# Side chains at the interface of a minibinder and an SRPBCC family protein

An aspartate on a helix of the target, a bacterial SRPBCC family protein, forms hydrogen bonds with the backbone at the very start of an 80-residue minibinder.

Target sequence: MKKRRCISLGFGLLLLLFIQTKAQTVNTTKMALPAQTLSITVLRPADDVYAFLSVPSNFGVWANGFGSNLEPAGTPDTWRFKMANGNSATARFTPSNPFRIADHYVYPGNGQEVYVPMRVVANGEGSEVLFTLFRQPDMTDDMLATDRATVLKDLARLKAVLEQRR

Starting binder: MRQYLLRIQIGRSIKATAGLSDDLGGGVTRDAFDEAVLEAWRYLRSLTEGEGDRFFRDLAARASTFDEVRDFVRRKLAAQ

Backbone model:
Amino acid sequence: MKKRRCISLGFGLLLLLFIQTKAQTVNTTKMALPAQTLSITVLRPADDVYAFLSVPSNFGVWANGFGSNLEPAGTPDTWRFKMANGNSATARFTPSNPFRIADHYVYPGNGQEVYVPMRVVANGEGSEVLFTLFRQPDMTDDMLATDRATVLKDLARLKAVLEQRR
Amino acid sequence: MRQYLLRIQIGRSIKATAGLSDDLGGGVTRDAFDEAVLEAWRYLRSLTEGEGDRFFRDLAARASTFDEVRDFVRRKLAAQ
């Protein structure tokens, strides 16, 4: 049996005090994570693209390695999935809205929340699908580059699926 | 995002297998732990979901100390 952990009170306490503001309002950190907004053009109307993207069960169709066993978890916008080691994680999806915002939040089970911003912007009769990738703490350059490549492959699959349905 | 989730998953699996707490303990430095996570990630990043499941099962079955975890991972990398 493991001995009880000593918590780093200095660092952890300061983070808790600083973060404990209004629920979910943006008054988070004194620094921003490095970020890249990736995009792809989908030759379908924005409402059609958003209608597909805003349904959580559709993630398994285009997002490789995510949502292969995505199941509802009590509320309409909260879903559960299993990671490869058998541990459960949850995702909370933004409810359908008139702004075509399809953000989700992943809770891997280690106390962290990972924000995944996505949205659809109209571009004439087509659409741009936007995905913002944040560099999380402790990610190496190789991890970030691999994650970026995976997101680009997933967006290409999303495009192919949506355009081939026509 | 998949790669960040995989990193978290690897870290939790290594801790569980080697009997480490969140602050590690047992003479395991943060640098050694992070290196082990990175090595496992290099092996896992190109695998299918089923191959990844097998890796985690085999790790749990064949290792019980941090040194054994590192040896297991390094043998997998050497065989690639």

Every structure and binding outcome here comes from computation, and nothing has been measured.

That aspartate is the target's Asp147. From there, the binder's first helix runs past the target's Val114, Pro108 and Asn85. Its second helix rests Trp41 against the target's Met143, and its third reaches the target loop around Ala84. Each candidate mutates the running best, initially the starting binder.

## The aromatic contacts and the third helix

Candidate 1 carries Tyr4Gln and Trp41Thr, and its predicted binding is far worse than that of the running best. Beforehand, binder Tyr4 hydrogen-bonds to the target's Gln112 and lies against Val114, Gln136 and Met139, while binder Trp41 covers the target's Asp142, Met143 and Thr146. The variant has no reliable placement on the target. Smaller polar side chains probably give up too much nonpolar contact, though the two losses cannot be separated.

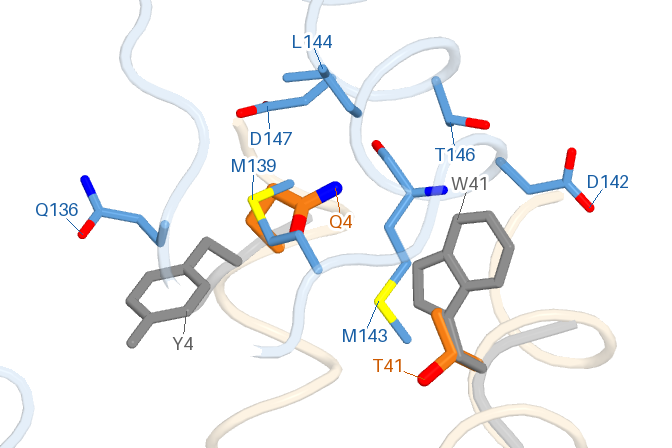
Tyr4Gln and Trp41Thr laid onto the earlier pose near the target's Gln136, Met139 and Met143, with old side chains gray, new ones orange and target residues blue. Throughout, dashed lines are the polar contacts of just the one model drawn; the description keeps to bonds found in a majority of the models.

Candidate 2 combines Gly52Arg and Asp53Ala, and in terms of predicted binding it is a large improvement. Binder Gly52 has no lasting contact and Asp53 sits against the target's Ala84; both replacements only graze that alanine. The gains appear elsewhere: binder Arg2 adds a salt bridge to the target's Asp154 and a hydrogen bond to its Asn64 backbone, and binder Gln9 bonds to the target's Ala84 backbone. Removing a carboxylate from beside a nonpolar residue may help the binder settle, but neither mutation is tested alone. Both are carried forward.

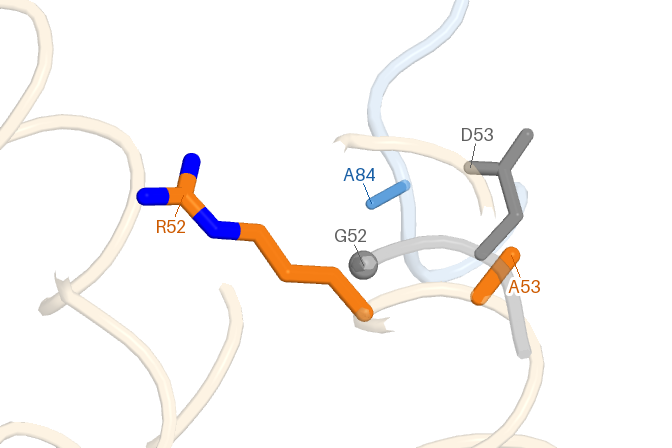
Asp53Ala and Gly52Arg beside the target's Ala84.

## The N-terminal segment and its supporting helices

In candidate 3, Arg2Pro and Phe56Tyr are predicted to render the binder far less potent. Binder Arg2 engages the target's Asn64, Phe66, Asp147 and Asp154. Proline, with neither a charge nor a backbone NH, merely leans on Asp147. Binder Phe56 lies against the target's Ala84 and Asn85, whereas tyrosine finds no consistent partner. Binder Gln9 also trades hydrogen bonds with that loop for ones to the target's Asn87 and Pro108.

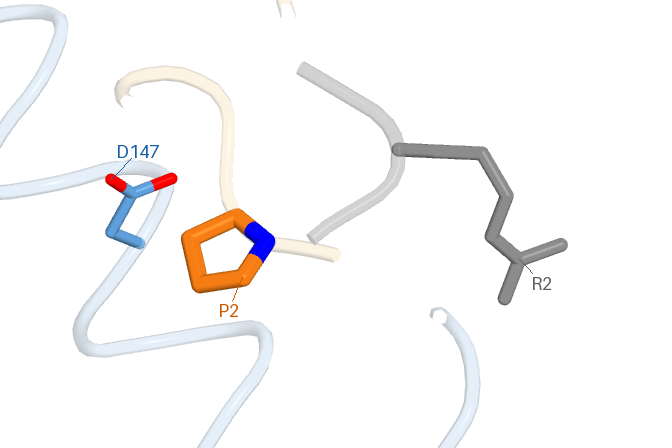
Arg2Pro near the target's Asp147, with the old binder laid onto the new pose.

Candidate 4 brings Leu5Val and Phe56Met, which I'd call a loser for predicted binding, by a wide margin. Binder Leu5 reaches the target's Phe81, Val106 and Pro108, while the shorter valine only brushes Met83 and Val106. Binder Met56 keeps the target's Asn85 but loses Ala84, and binder Arg2 moves its salt bridge from the target's Asp154 to Asp147. An underfilled hydrophobic patch is a plausible cause.

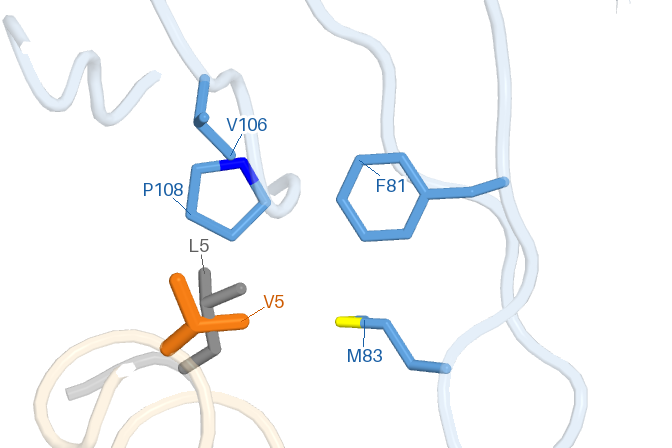
Leu5Val among the target's Phe81, Met83, Val106 and Pro108.

After Met1Ala and Trp41Tyr, the modelled binding of candidate 5 is on par with that of the running best. Binder Ala1 gives up methionine's contacts with the target's Val106 and Val114 but keeps its backbone hydrogen bond to Asp147. Binder Tyr41 holds the target's Met143 and releases Asp142, which now pairs with binder Arg45. These smaller side chains seem tolerable, perhaps helped by the new salt bridge. Neither is carried forward.

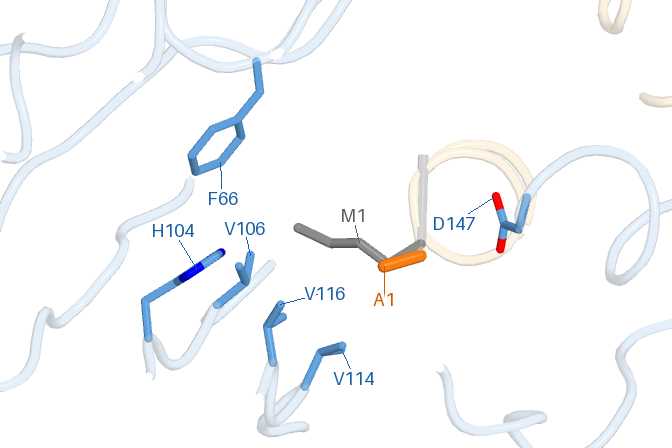
Met1Ala near the target's Val106, Val114, Val116 and Asp147.

Candidate 6, with Arg2Val and Trp41Val, is a step backward in computed binding. Binder Val2 retains the backbone bond to the target's Asp147 but loses arginine's contacts with Asn64, Phe66 and Asp154. Binder Val41 keeps the target's Met143 without Asp142, and binder Leu5 slips off the target's Val106. The surviving backbone bond may be why this loss is milder than candidate 3's, although the accompanying mutations differ.

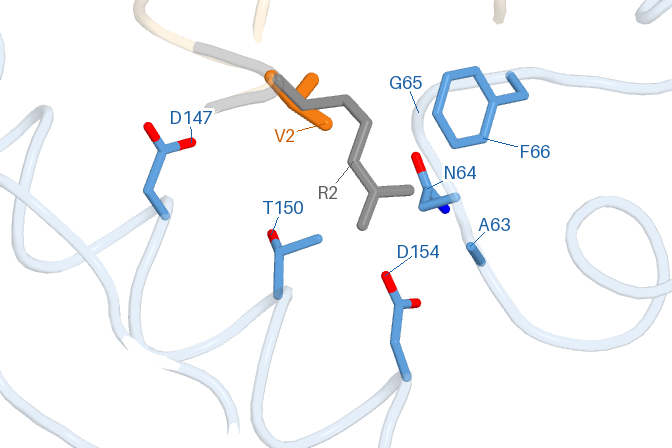
Arg2Val near the target's Asn64, Phe66, Asp147 and Asp154.

## The surface around the target's Asp138 and Asp147

Arg7Asp and Glu49Asp render candidate 7 far less potent in the prediction. Binder Arg7 lies along the target's Asp138 and Met143 and bonds to the Asp138 backbone, while binder Glu49 hardly meets the target's Ala84. No trustworthy complex emerges after the change. Repulsion between binder Asp7 and the target's Asp138 is a likely contributor.

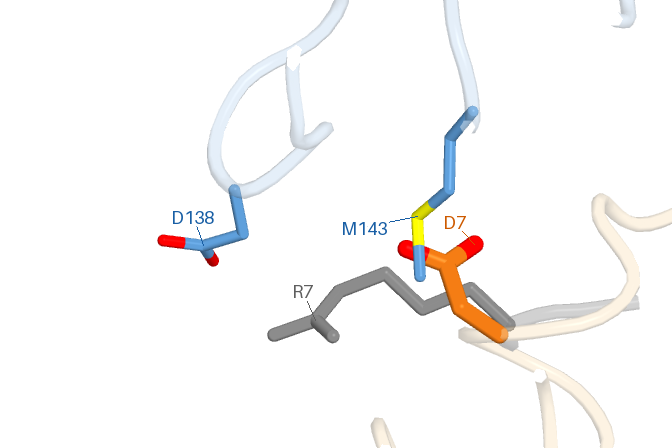
Arg7Asp laid onto the earlier pose beside the target's Asp138 and Met143.

Candidate 8 carries Tyr4Gly and Arg7Leu, and I'd call it a loser for modelled binding. Binder Gly4 keeps only a faint touch on the target's Met139, losing tyrosine's contacts with Gln112, Val114 and Gln136. Binder Leu7 still meets the target's Met143 but not Asp138. The binder shifts: its Ile8 leaves the target's Asn110, while its Trp41 and Glu49 pick up the target's Thr146 and Gly65. These gains apparently cannot replace the lost bulk and charge.

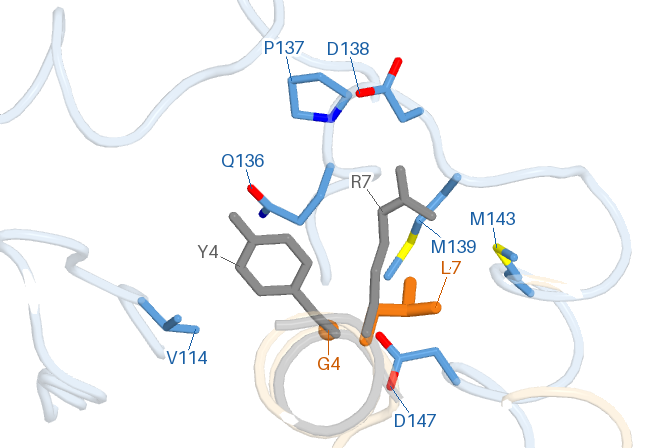
Tyr4Gly and Arg7Leu near the target's Val114, Gln136, Asp138, Met139 and Met143.

With Arg2Pro and Gln3Arg, candidate 9 is expected to bind far worse than the running best. Binder Arg2 and Gln3 both offer backbone hydrogen bonds to the target's Asp147, and the glutamine also rests on the target's Met143 and Thr146. The variant's position is uncertain. Proline can supply neither that backbone bond nor arginine's salt bridge, which could explain the result without any contribution from position 3.

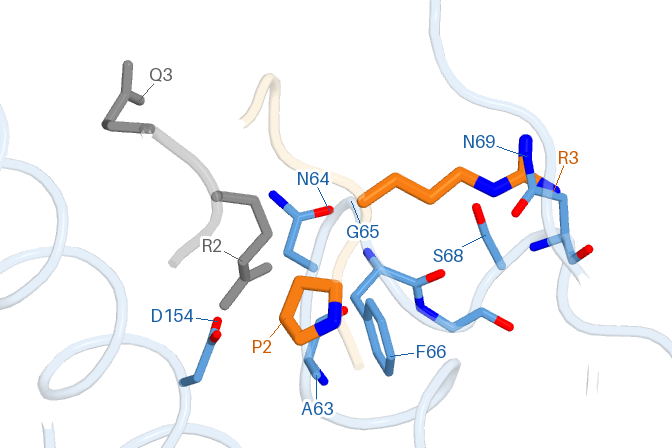
Arg2Pro and Gln3Arg laid onto the earlier pose near the target's Asn64, Phe66 and Asp154.

Candidate 10 pairs Met1Arg with Phe56Met, a long step backward in predicted binding. Binder Met1 lies on the target's Val106 and Val114, and binder Phe56 on the target's Ala84 and Asn85. The variant yields no dependable arrangement. Since alanine is tolerated at position 1, a charge near those valines is a likelier problem than the missing methionine. Phe56Met, also present in candidate 4, may share the blame.

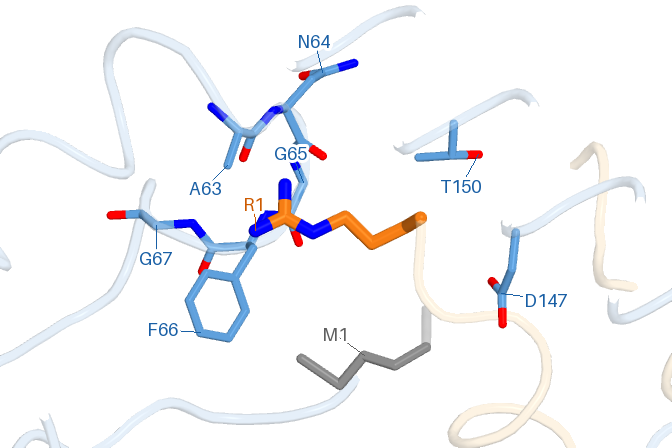
Met1Arg laid onto the earlier pose near the target's Asn64, Phe66 and Asp147.

In candidate 11, Arg7Lys and Asp31Glu are computed to render the binder more potent. Binder Lys7 stays against the target's Asp138 and Met143, though without arginine's hydrogen bond, and binder position 31 makes no persistent contact in either form. Binder Met1, Trp41 and Glu49 gain contacts with the target's Val116, Thr146 and Gly65, respectively. Lysine preserves a positive charge beside an aspartate, but the local contacts do not explain the improvement. Both mutations join the running best.

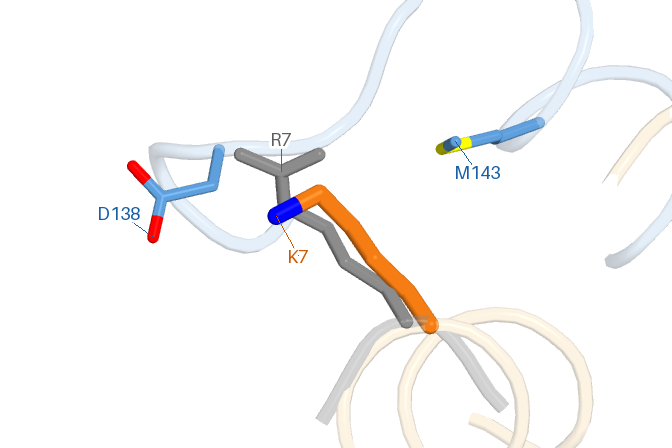
Arg7Lys beside the target's Asp138 and Met143.

## Along the first helix

Candidate 12 introduces Leu5Pro and Arg12Pro, which I'd call a heavy loser for predicted binding. Binder Leu5 sits on the target's Val106 and Pro108, and binder Arg12 meets the target's Asn87 and bonds to its Pro108 backbone. The variant cannot be placed with confidence. Besides removing those side chains, the prolines probably distort the helix that carries most of the interface.

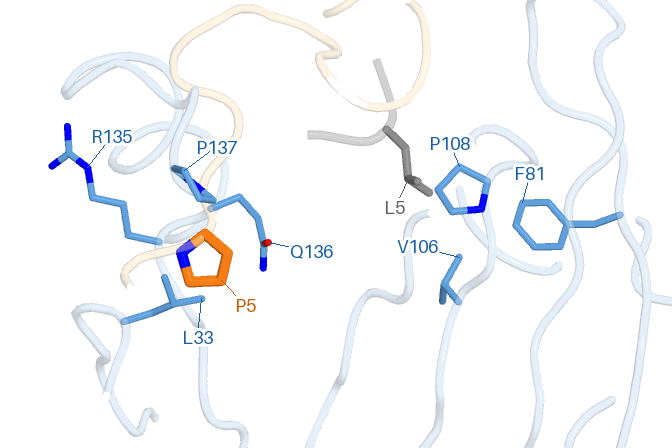
Leu5Pro laid onto the earlier pose near the target's Phe81, Val106 and Pro108.

After Arg2Met and Gln9Glu, the computed binding of candidate 13 is worse than that of the running best. Of arginine's contacts, binder Met2 keeps only the backbone bond to the target's Asp147. Binder Glu9 preserves glutamine's contacts with the target's Met83, Ala84 and Asn85, while binder Met1 leaves the target's Val106 and Val114. The lost arginine looks the likelier cause, though the new charge at position 9 may also carry a cost.

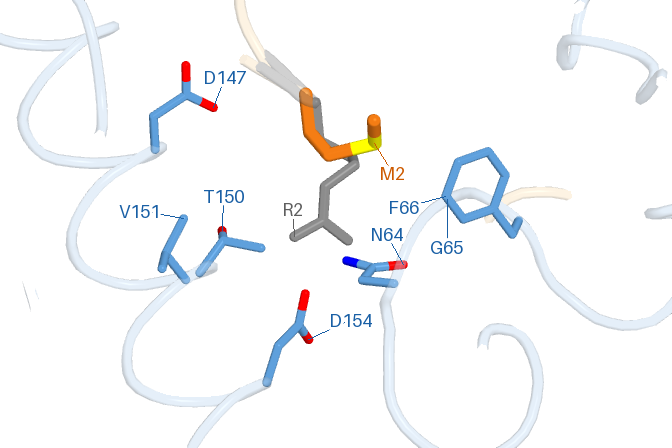
Arg2Met near the target's Asn64, Phe66, Asp147 and Asp154.

Candidate 14, with Gln3Lys and Ala53Met, is a large step backward in modelled binding. Binder Gln3 fits against the target's Thr146 and Asp147, and binder Ala53 against the target's Ala84. No convincing pose remains to inspect. Methionine may crowd that loop, or lysine may fit poorly despite the nearby acid.

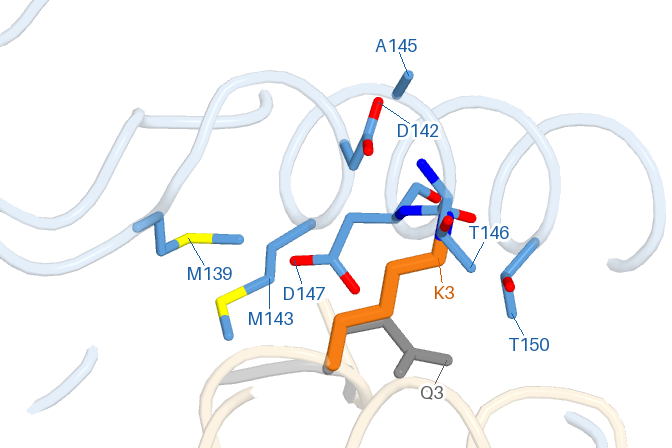
Gln3Lys laid onto the earlier pose near the target's Met143, Thr146 and Asp147.

Arg2Asn and Lys7Glu are expected to render candidate 15 far less potent. In the running best, binder Arg2 pairs with the target's Asp154 and binder Lys7 lies by the target's Asp138. The variant's binding mode is unresolved. Removing both positive charges and adding a negative one probably suits this acidic surface badly.

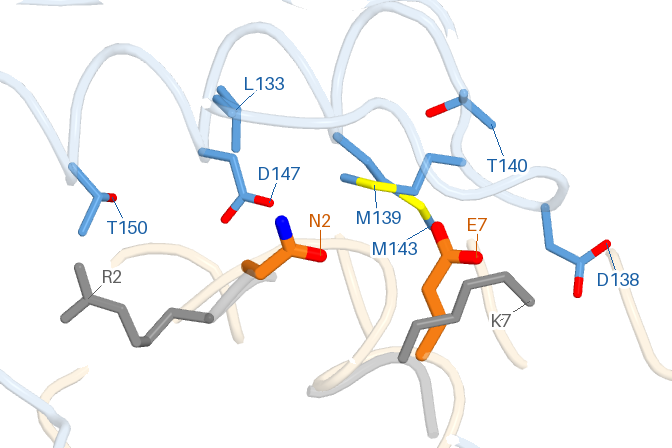
Arg2Asn and Lys7Glu laid onto the earlier pose near the target's Asp138, Met143 and Asp147.

Candidate 16 carries Tyr4Ile and Arg12Gln, and I'd call it a winner for predicted binding. Binder Ile4 keeps the target's Val114 and Gln136 while losing Met139, so a ring appears dispensable there. Binder Gln12 retains the bond to the target's Pro108 backbone and adds hydrogen bonds to Asn85 and Asn87, as suits an amide that both donates and accepts them. Binder Met1 leaves the target's valines for a backbone bond with Asn64, and binder Arg2 settles against the target's Phe131 and Asp147. Either mutation could account for the gain, and both are kept.

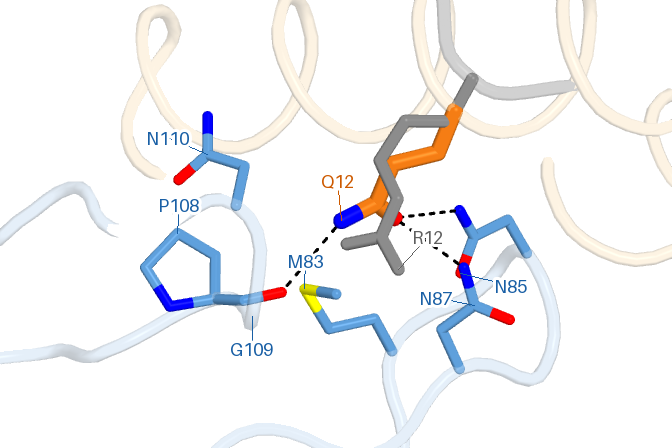
Arg12Gln among the target's Asn85, Asn87 and Pro108.

## The whole interface

Candidate 16 is the best design overall and is predicted to bind far better than the start. It carries Tyr4Ile, Arg7Lys, Arg12Gln, Asp31Glu, Gly52Arg and Asp53Ala, and its interface is modelled with confidence.

Final binder: MRQILLKIQIGQSIKATAGLSDDLGGGVTREAFDEAVLEAWRYLRSLTEGERARFFRDLAARASTFDEVRDFVRRKLAAQ

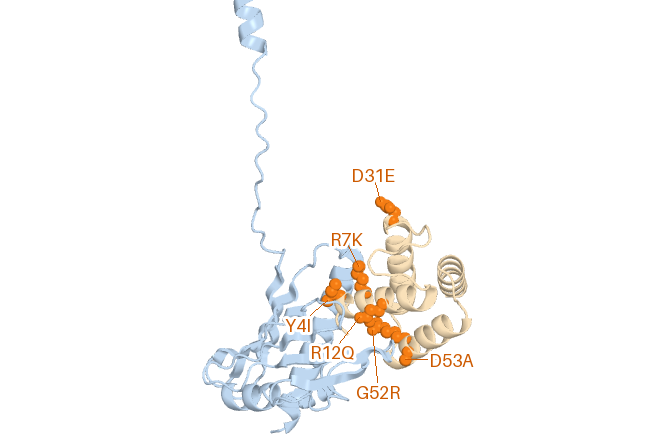
The final complex, with the target pale blue, the binder pale orange and side chains that differ from the start as orange spheres.

Because the mutations come in pairs, preferences at single positions are inferences. The predictions favor positive charge facing the target's aspartates: arginine at binder position 2, paired with Asp147 or Asp154, and lysine or arginine at position 7, beside Asp138. They also favor an N-terminal backbone able to bond to the target's Asp147, as binder Gln3 does in the final design.

The target's patch around Val106, Pro108 and Val114 is best matched by leucine at binder position 5 and a sizeable hydrophobic residue such as isoleucine at 4. Glutamines at binder positions 9 and 12 suit the target's Asn85 and Asn87. Support comes from an aromatic residue at binder position 41 over the target's Met143, and from binder Ala53 and Phe56 by the target's Ala84.

The predictions disfavor prolines in the N-terminal segment or first helix, an acid at binder position 7, loss of binder Arg2, small side chains at positions 4 and 5, and added positive charge at positions 1 and 3.